The binder covers a compact patch on a DUF6953 family protein from Rhizobium fredii: a helical stretch bearing polar side chains, a pair of strands with hydrophobic ones, and the short loop between the strands. The binder is an antibody Fv. Its residues carry H: or L: for the heavy or light chain and are numbered sequentially along each chain; residues without a prefix are the target's. All structures and changes in binding come from a computer model's assessment of predicted interfaces, not from measurement.

Target sequence: MTAKANDVAAWMMDALAADGTLYQDVAASSVADRFGQDFLIINANGNFGLSKAVLAAFNKLSGDNVVWSKSERCWRFRQDYDLPGRQQP

Starting design: VH: EVQLVESGGGLVKPGGSLKLSCAASGFTVSEEIMSWVRQTPEKRLEWVAMINEDDGNTYYPDSVKGRFTISRDNAKNTLYLQMSSLRSEDTAMYYCARAFKLPSLDYWGQGTLVTVSA VL: DIQMTQSPASQSASLGESVTITCLASQTISSFLAWYQQKPGKSPQLLIYAADKLMDGVPSRFSGSGSGTKFSFKISSLQAEDFVSYYCQQYRQVSTTFGGGTKLEIK

In silico complex, binder last:
Amino acid sequence: MTAKANDVAAWMMDALAADGTLYQDVAASSVADRFGQDFLIINANGNFGLSKAVLAAFNKLSGDNVVWSKSERCWRFRQDYDLPGRQQP
Amino acid sequence: EVQLVESGGGLVKPGGSLKLSCAASGFTVSEEIMSWVRQTPEKRLEWVAMINEDDGNTYYPDSVKGRFTISRDNAKNTLYLQMSSLRSEDTAMYYCARAFKLPSLDYWGQGTLVTVSA
Amino acid sequence: DIQMTQSPASQSASLGESVTITCLASQTISSFLAWYQQKPGKSPQLLIYAADKLMDGVPSRFSGSGSGTKFSFKISSLQAEDFVSYYCQQYRQVSTTFGGGTKLEIK
Repeated sequence: MTAKANDVAAWMMDALAADGTLYQDVAASSVADRFGQDFLIINANGNFGLSKAVLAAFNKLSGDNVVWSKSERCWRFRQDYDLPGRQQP
Repeated sequence: EVQLVESGGGLVKPGGSLKLSCAASGFTVSEEIMSWVRQTPEKRLEWVAMINEDDGNTYYPDSVKGRFTISRDNAKNTLYLQMSSLRSEDTAMYYCARAFKLPSLDYWGQGTLVTVSA
Repeated sequence: DIQMTQSPASQSASLGESVTITCLASQTISSFLAWYQQKPGKSPQLLIYAADKLMDGVPSRFSGSGSGTKFSFKISSLQAEDFVSYYCQQYRQVSTTFGGGTKLEIK
């Protein structure tokens, strides 16, 4: 049975909710193991990331409550000190 | 039917240059991750270049970085490997290959032999 | 770079026997491992990706297992055409590397 990007995004949201933090490398490895390697891409820096479709679905599902920490390479829940937008230092 | 046909190999003196070609059919080169992999006389397999789909970013191991350049000509559906400053350890059969899942490689050409000898 | 240590370098076996080839990664590669078969005079052929997933058309006597740093490739009930060379490949990174290969020879 073929998984869809929405199924992957739902799993990512559950993982984030369970741990409070979802690291990109953990997400990529877990998504590959659970859903297959079709949902991964090679990023400009040569690391594995999640496909555009998966990220779009996850961003829509997680909304404004989830931010991306550039320095920690993880998603986490928004805090009062965070800057506007999804991307944080 | 997917086909990859390499050409351009030959005998070259150390310090020389050579440009390999890989004519692709049955798919569009720019829509796939493409790689060059070589096999040494000792039968070791060594990746030497990759060009990412869409964004066209290129990647090389340290052993060839600065000496080898992967490129593609989308109008001709052809992949290239420009080699310069060739050394005896570059002697190998050079394969072009198409990525399957990430850089695992499902289609390989038949190879073109490069011999670097004084 | 992630170093792949493949063993054994060569293995003798008889028709109908089973053999196991091992690859060890110098750091975790999760399940980003492929296995290739190479017949003499031919280019490598992808048999297994994602450590344990067979490519279409690959006989079921071939199997792969493992995750993290240790991976195994097994051929059950060896056939005459199986006595060729095999390579593993980590593709956890763009800087992909291959094991040193295993030549399987008939006794």

At the start, the heavy chain gathers around Ile42 and the loop from Asn43 to Gly46, with CDR-H3 reaching across Gln37, Asp38, Leu40, Ile41 and Phe48. The light chain meets mainly Gln37 and its surroundings. Each mutant is made from, and compared with, the working design, the best one so far.

## Mutant 1

H:Tyr59Phe with L:Tyr91Lys ranks far lower. Before the change, H:Tyr59 in CDR-H2 hydrogen-bonds to the backbone of Asn43 and Ala44 and lies against Gly46, while L:Tyr91 in CDR-L3 both packs against and hydrogen-bonds to Gln37. The mutant cannot be placed reliably on the target, and this pair alone does not show which replacement is responsible.

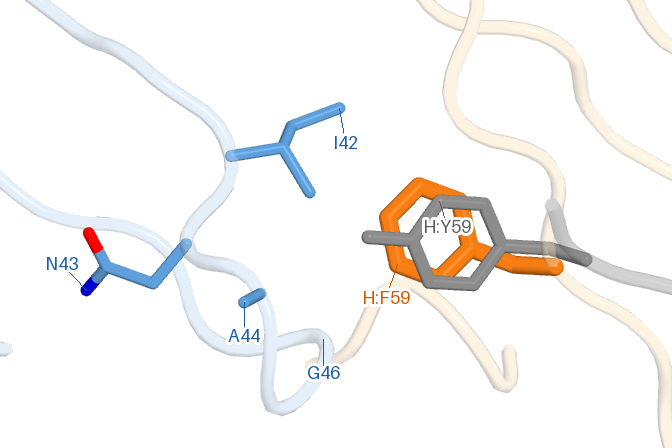
H:Tyr59Phe beside Ile42, Asn43, Ala44 and Gly46, with the old side chain in gray, the new one in orange and target residues in blue. Dashes in these pictures mark polar contacts in a single prediction; only those that persist from model to model count as bonds in the text.

## Mutant 2

The pair H:Asn52Arg and L:Tyr91Phe is predicted to bind much more weakly. H:Asn52 in CDR-H2 hydrogen-bonds to the Ile42 backbone, a short reach that may not suit arginine. Phenylalanine at L:91 keeps the ring but lacks the hydroxyl available to Gln37. Either could matter, and no dependable binding mode emerges.

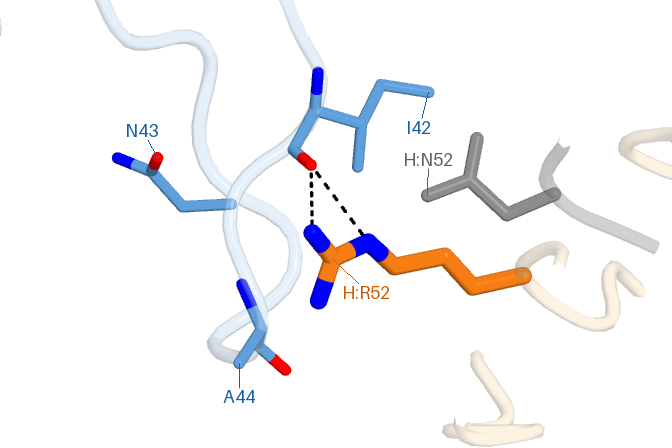
H:Asn52Arg near Ile42, Asn43 and Ala44.

## Mutant 3

H:Leu102Tyr is expected to be a much weaker binder. This CDR-H3 leucine nestles against Leu40, Ile41 and Phe48. With tyrosine the placement of the antibody becomes uncertain, suggesting that a long, flat ring with a polar tip fits this hydrophobic spot poorly.

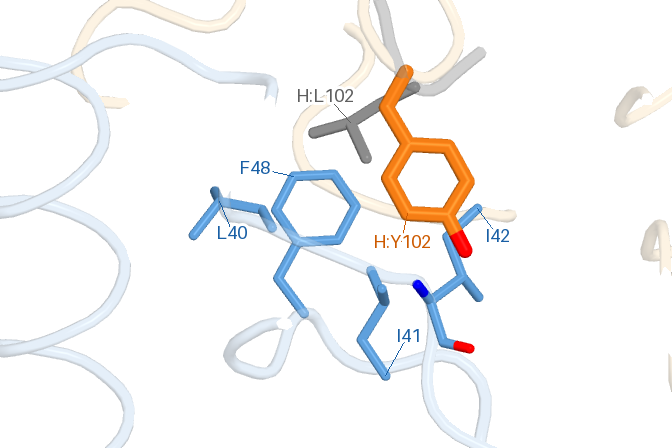
H:Leu102Tyr overlaid on the earlier design's pose, with Leu40, Ile41, Ile42 and Phe48.

## Mutant 4

Combining H:Tyr59Phe and H:Ser104Thr gives a mutant that ranks higher. H:Phe59 gives up the hydrogen bonds to the loop backbone but rests against Ile42, Ala44 and Gly46, and nearby H:Asn57 now packs against Ala44. Neither serine nor threonine at H:104 makes lasting contact with the target. The gain cannot be assigned to one replacement, but the hydroxyl at H:59 appears dispensable, which points toward L:Tyr91Lys as the trouble in mutant 1. Both replacements enter the working design.

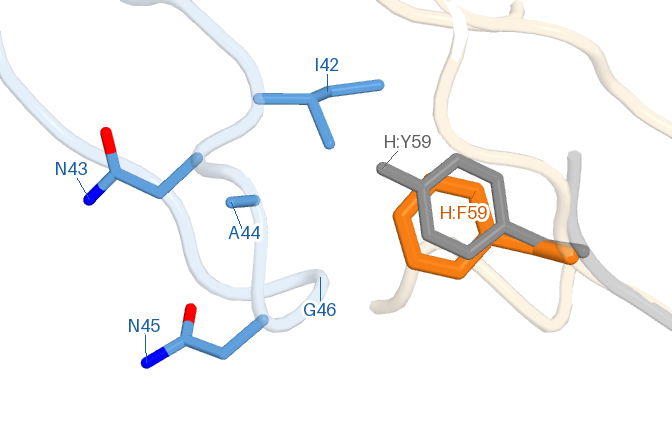
H:Tyr59Phe beside the stretch from Ile42 to Gly46.

## Mutant 5

With H:Asn57Ser and H:Phe59Tyr, the design ranks worse. The restored tyrosine keeps the ring's packing and regains hydrogen bonds to the Asn43 and Ala44 backbone. However, H:Asn57 both packs against Ala44 and hydrogen-bonds to its backbone, whereas the shorter serine only grazes it. That loss may outweigh the recovered bonds, though the two replacements are not separated.

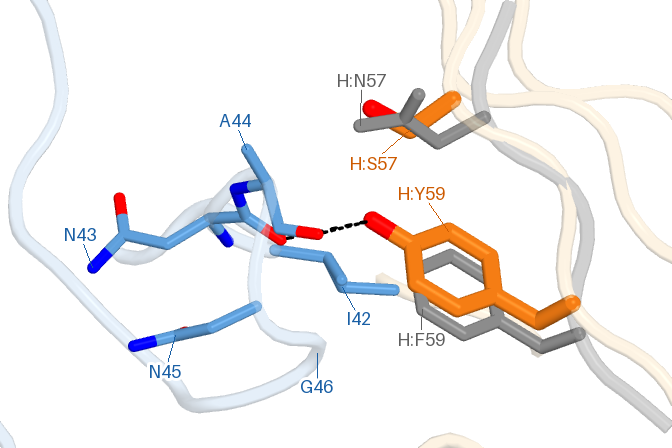
H:Phe59Tyr and H:Asn57Ser along the stretch from Ile42 to Gly46.

## Mutant 6

H:Pro103Leu together with L:Ser31Lys is predicted to bind more tightly. In CDR-L1, L:Ser31 only brushes Asp33 and Gln37, while L:Lys31 makes a backbone hydrogen bond with Gln37. H:Pro103 has just marginal contact with Ile42, and the leucine has no consistent partner in this model.

Other contacts shift as well. H:Phe59 gains Asn45, H:Leu102 gains Ile42 and L:Arg92 gains Phe48, while L:Phe32 leaves Ala32 and L:Val94 leaves Ile42. The benefit may come from this reseating of the interface, to which either replacement could contribute. Both are carried forward.

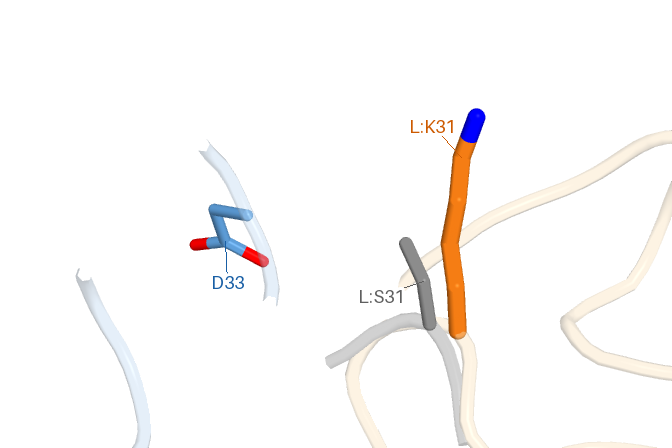
L:Ser31Lys near Asp33.

## Mutant 7

H:Leu102Gly ranks far worse. The leucine now touches Leu40, Ile41, Ile42 and Phe48, and without its side chain the model finds no convincing complex. Glycine probably leaves this hydrophobic surface uncovered and may also loosen CDR-H3.

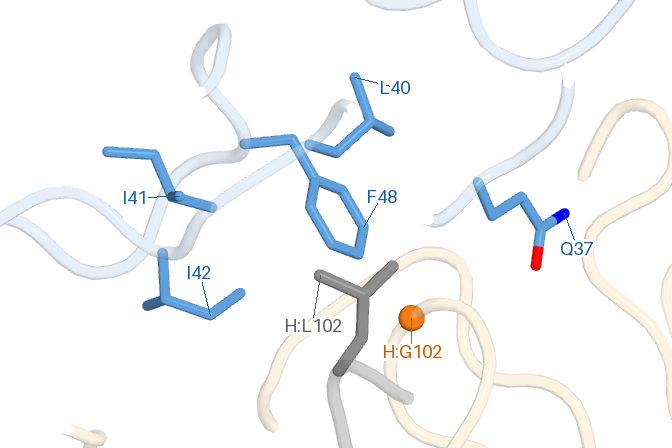
H:Leu102Gly with Gln37, Leu40, Ile41, Ile42 and Phe48.

## Mutant 8

The mutant carrying L:Ala50Gln and L:Tyr91Arg is expected to be a far weaker binder. L:Ala50 in CDR-L2 sits at the fringe of Gln37, and L:Tyr91 engages that residue closely; the mutant has no trustworthy orientation on the target. Lysine, phenylalanine and arginine at L:91 have now each accompanied a large drop. This suggests that both ring and hydroxyl matter, although a second replacement is present every time.

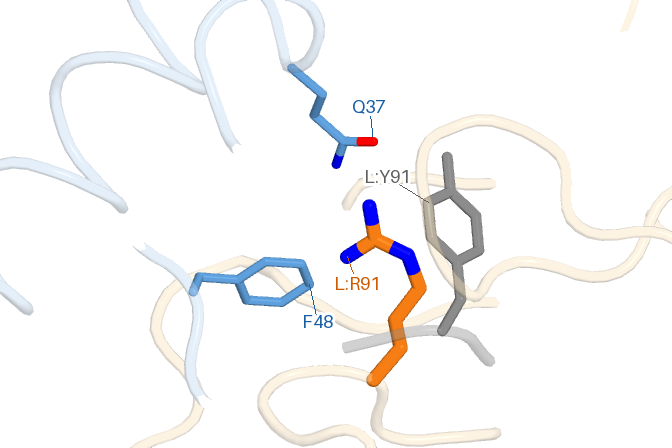
L:Tyr91Arg near Gln37 and Phe48.

## Mutant 9

H:Lys101Ile is expected to be a stronger binder. The CDR-H3 lysine lies against Asp38 and forms a salt bridge with it. Isoleucine gives up the charge pairing but packs against both Gln37 and Asp38. A salt bridge near solvent often contributes little, so a compact side chain covering the nonpolar parts of these residues plausibly does more. The replacement joins the working design.

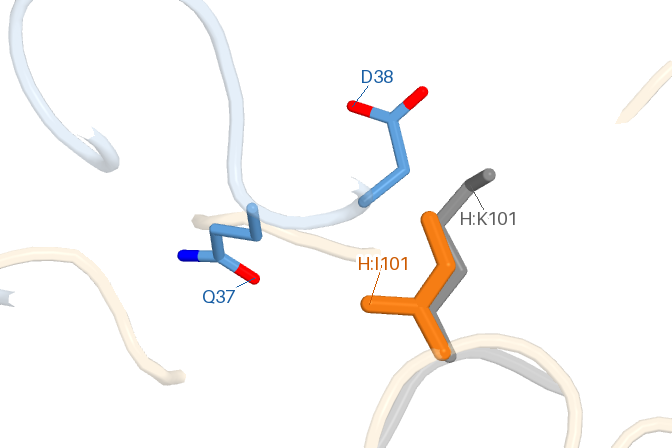
H:Lys101Ile beside Gln37 and Asp38.

## Mutant 10

Making H:Leu102Asp and H:Leu103Gly together sends the design much lower in the ranking. In the working design, H:Leu102 covers Leu40, Ile41, Ile42 and Phe48, and H:Leu103 now also leans on Ile42. The mutant's position on the target is unresolved. Placing a carboxylate against hydrophobic side chains is probably costly, and the glycine removes further packing.

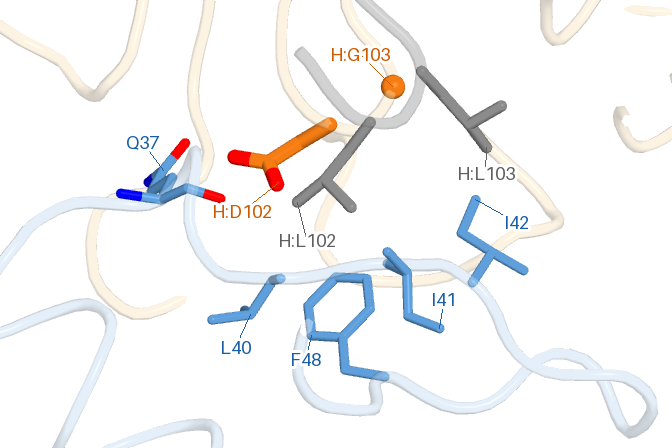
H:Leu102Asp and H:Leu103Gly overlaid on the earlier design's pose, with Gln37, Leu40, Ile41, Ile42 and Phe48.

## Mutant 11

H:Asn57Gln plus L:Ala50Thr is predicted to bind more weakly. Threonine turns a glancing contact with Gln37 into packing and a hydrogen bond. The glutamine still rests on Ala44 but loses the hydrogen bond to its backbone. As in mutant 5, a lower rank accompanies the loss of that bond, hinting that asparagine has the appropriate reach, though the threonine may also carry a cost.

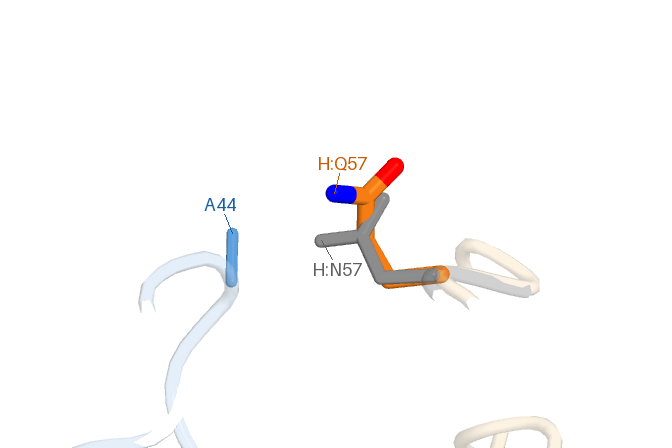
H:Asn57Gln next to Ala44.

## Mutant 12

L:Asp52Asn leaves the ranking essentially unchanged. Neither residue at this CDR-L2 position stays in contact with the target, so removing the charge seems to matter little. The working design keeps its aspartate.

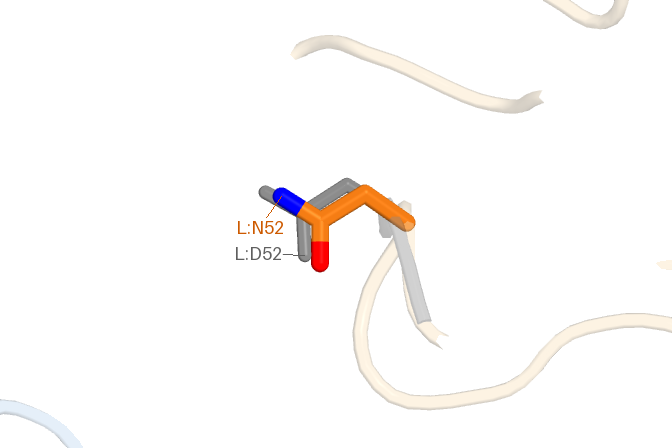
L:Asp52Asn, with no target residue close enough to be drawn.

## Mutant 13

L:Phe32Ile ranks far lower. The CDR-L1 phenylalanine spans Gln37, Leu40 and Phe48, while isoleucine reaches only Phe48. Hydrophobic character alone is apparently not enough; the breadth of the ring probably lets it bridge the helix and the strands.

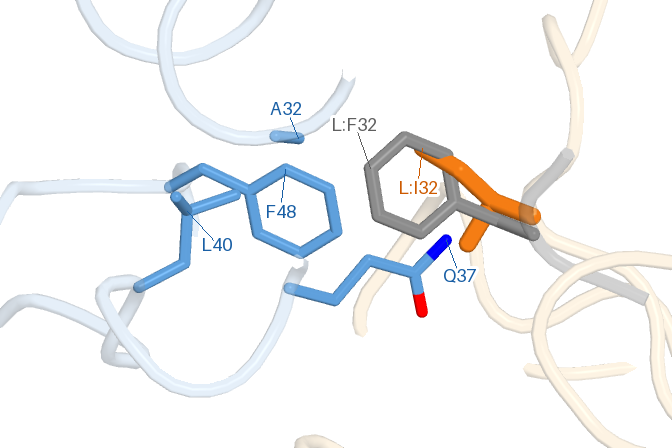
L:Phe32Ile with Ala32, Gln37, Leu40 and Phe48.

## Mutant 14

H:Leu103Met with L:Arg92Lys ranks about level with the working design. Methionine takes over the leucine's packing against Ile42, but lysine only skims Phe48, on which the arginine rests. H:Asn57 also loses its hydrogen bond to the Ala44 backbone. These losses bring no clear penalty, so that bond may not fully explain mutants 5 and 11. Neither replacement is kept.

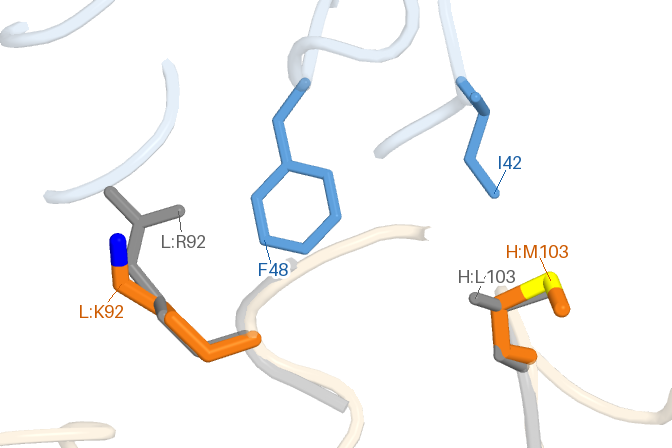
H:Leu103Met and L:Arg92Lys with Ile42 and Phe48.

## Mutant 15

H:Phe59Val is expected to be a weaker binder. The phenylalanine lies over Asn45 and Gly46, whereas valine makes no sustained contact, and H:Met50 also comes away from Ile42. Glycine leaves the loop backbone open to a flat ring, and valine is probably too short to reach it.

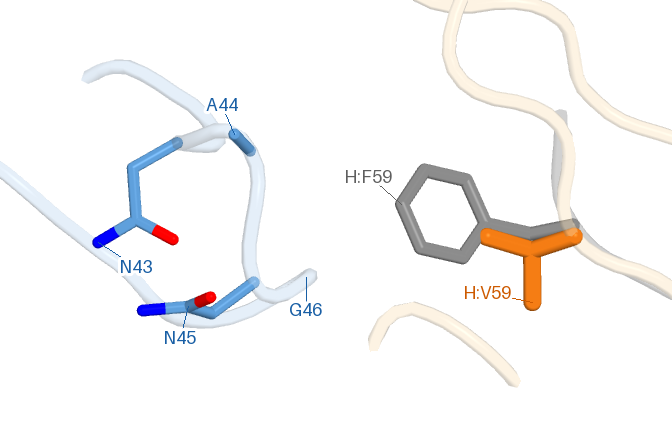
H:Phe59Val beside the loop from Asn43 to Gly46.

## Mutant 16

L:Phe32Trp is predicted to bind far more weakly. Tryptophan keeps the contacts with Gln37, Leu40 and Phe48 and adds Ala32, while H:Ile33 gains packing against Ile42. However, L:Lys31 loses its backbone hydrogen bond with Gln37, and L:Arg92 separates from Phe48. The larger ring may displace its neighbours, although the contacts do not readily account for so large a drop.

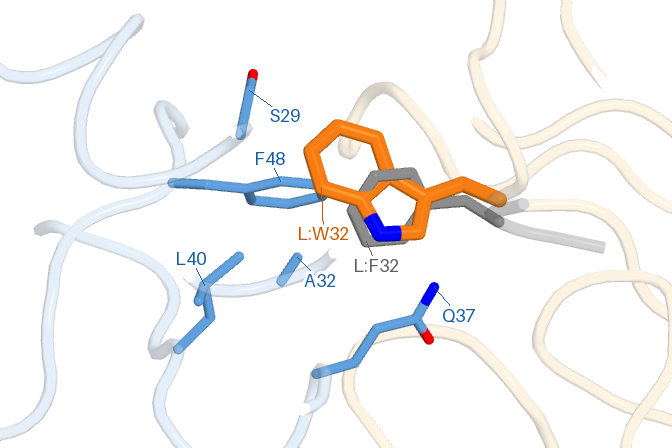
L:Phe32Trp with Ser29, Ala32, Gln37, Leu40 and Phe48.

## The final design

The best design overall is mutant 9, which carries H:Tyr59Phe, H:Lys101Ile, H:Pro103Leu, H:Ser104Thr and L:Ser31Lys. It ranks far higher than the start, and its interface is predicted with confidence.

Final design: VH: EVQLVESGGGLVKPGGSLKLSCAASGFTVSEEIMSWVRQTPEKRLEWVAMINEDDGNTFYPDSVKGRFTISRDNAKNTLYLQMSSLRSEDTAMYYCARAFILLTLDYWGQGTLVTVSA VL: DIQMTQSPASQSASLGESVTITCLASQTISKFLAWYQQKPGKSPQLLIYAADKLMDGVPSRFSGSGSGTKFSFKISSLQAEDFVSYYCQQYRQVSTTFGGGTKLEIK

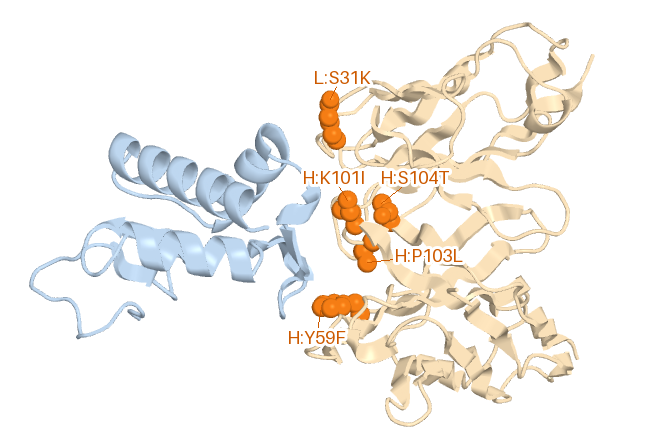
The whole final complex, with the target in pale blue, the binder in pale orange and side chains that differ from the start as orange spheres.

## What this target wants

The predictions favor closely fitted hydrophobic side chains over Leu40, Ile41, Ile42 and Phe48. Leucine suits H:102 and phenylalanine suits L:32, with smaller and larger alternatives ranking far lower at both. H:Met50 and H:Leu103 add packing on Ile42, and methionine appears acceptable at H:103.

On the helix, they favor L:Tyr91 packing against and hydrogen-bonding to Gln37, supported by the backbone bond involving L:Lys31. At H:101, isoleucine against Gln37 and Asp38 is preferred to a lysine salt bridge. Along the strand and loop, they favor an aromatic ring at H:59 over Asn45 and Gly46, and asparagines at H:52 and H:57 for the backbone of Ile42 and Ala44. The evidence for L:91, L:31, H:52 and H:57 comes only from paired replacements and is less certain.

The predictions argue against tyrosine, glycine and probably aspartate at H:102, isoleucine or tryptophan at L:32, valine at H:59, and giving up the tyrosine at L:91. An added hydrogen bond or a larger contact surface does not by itself improve predicted binding here.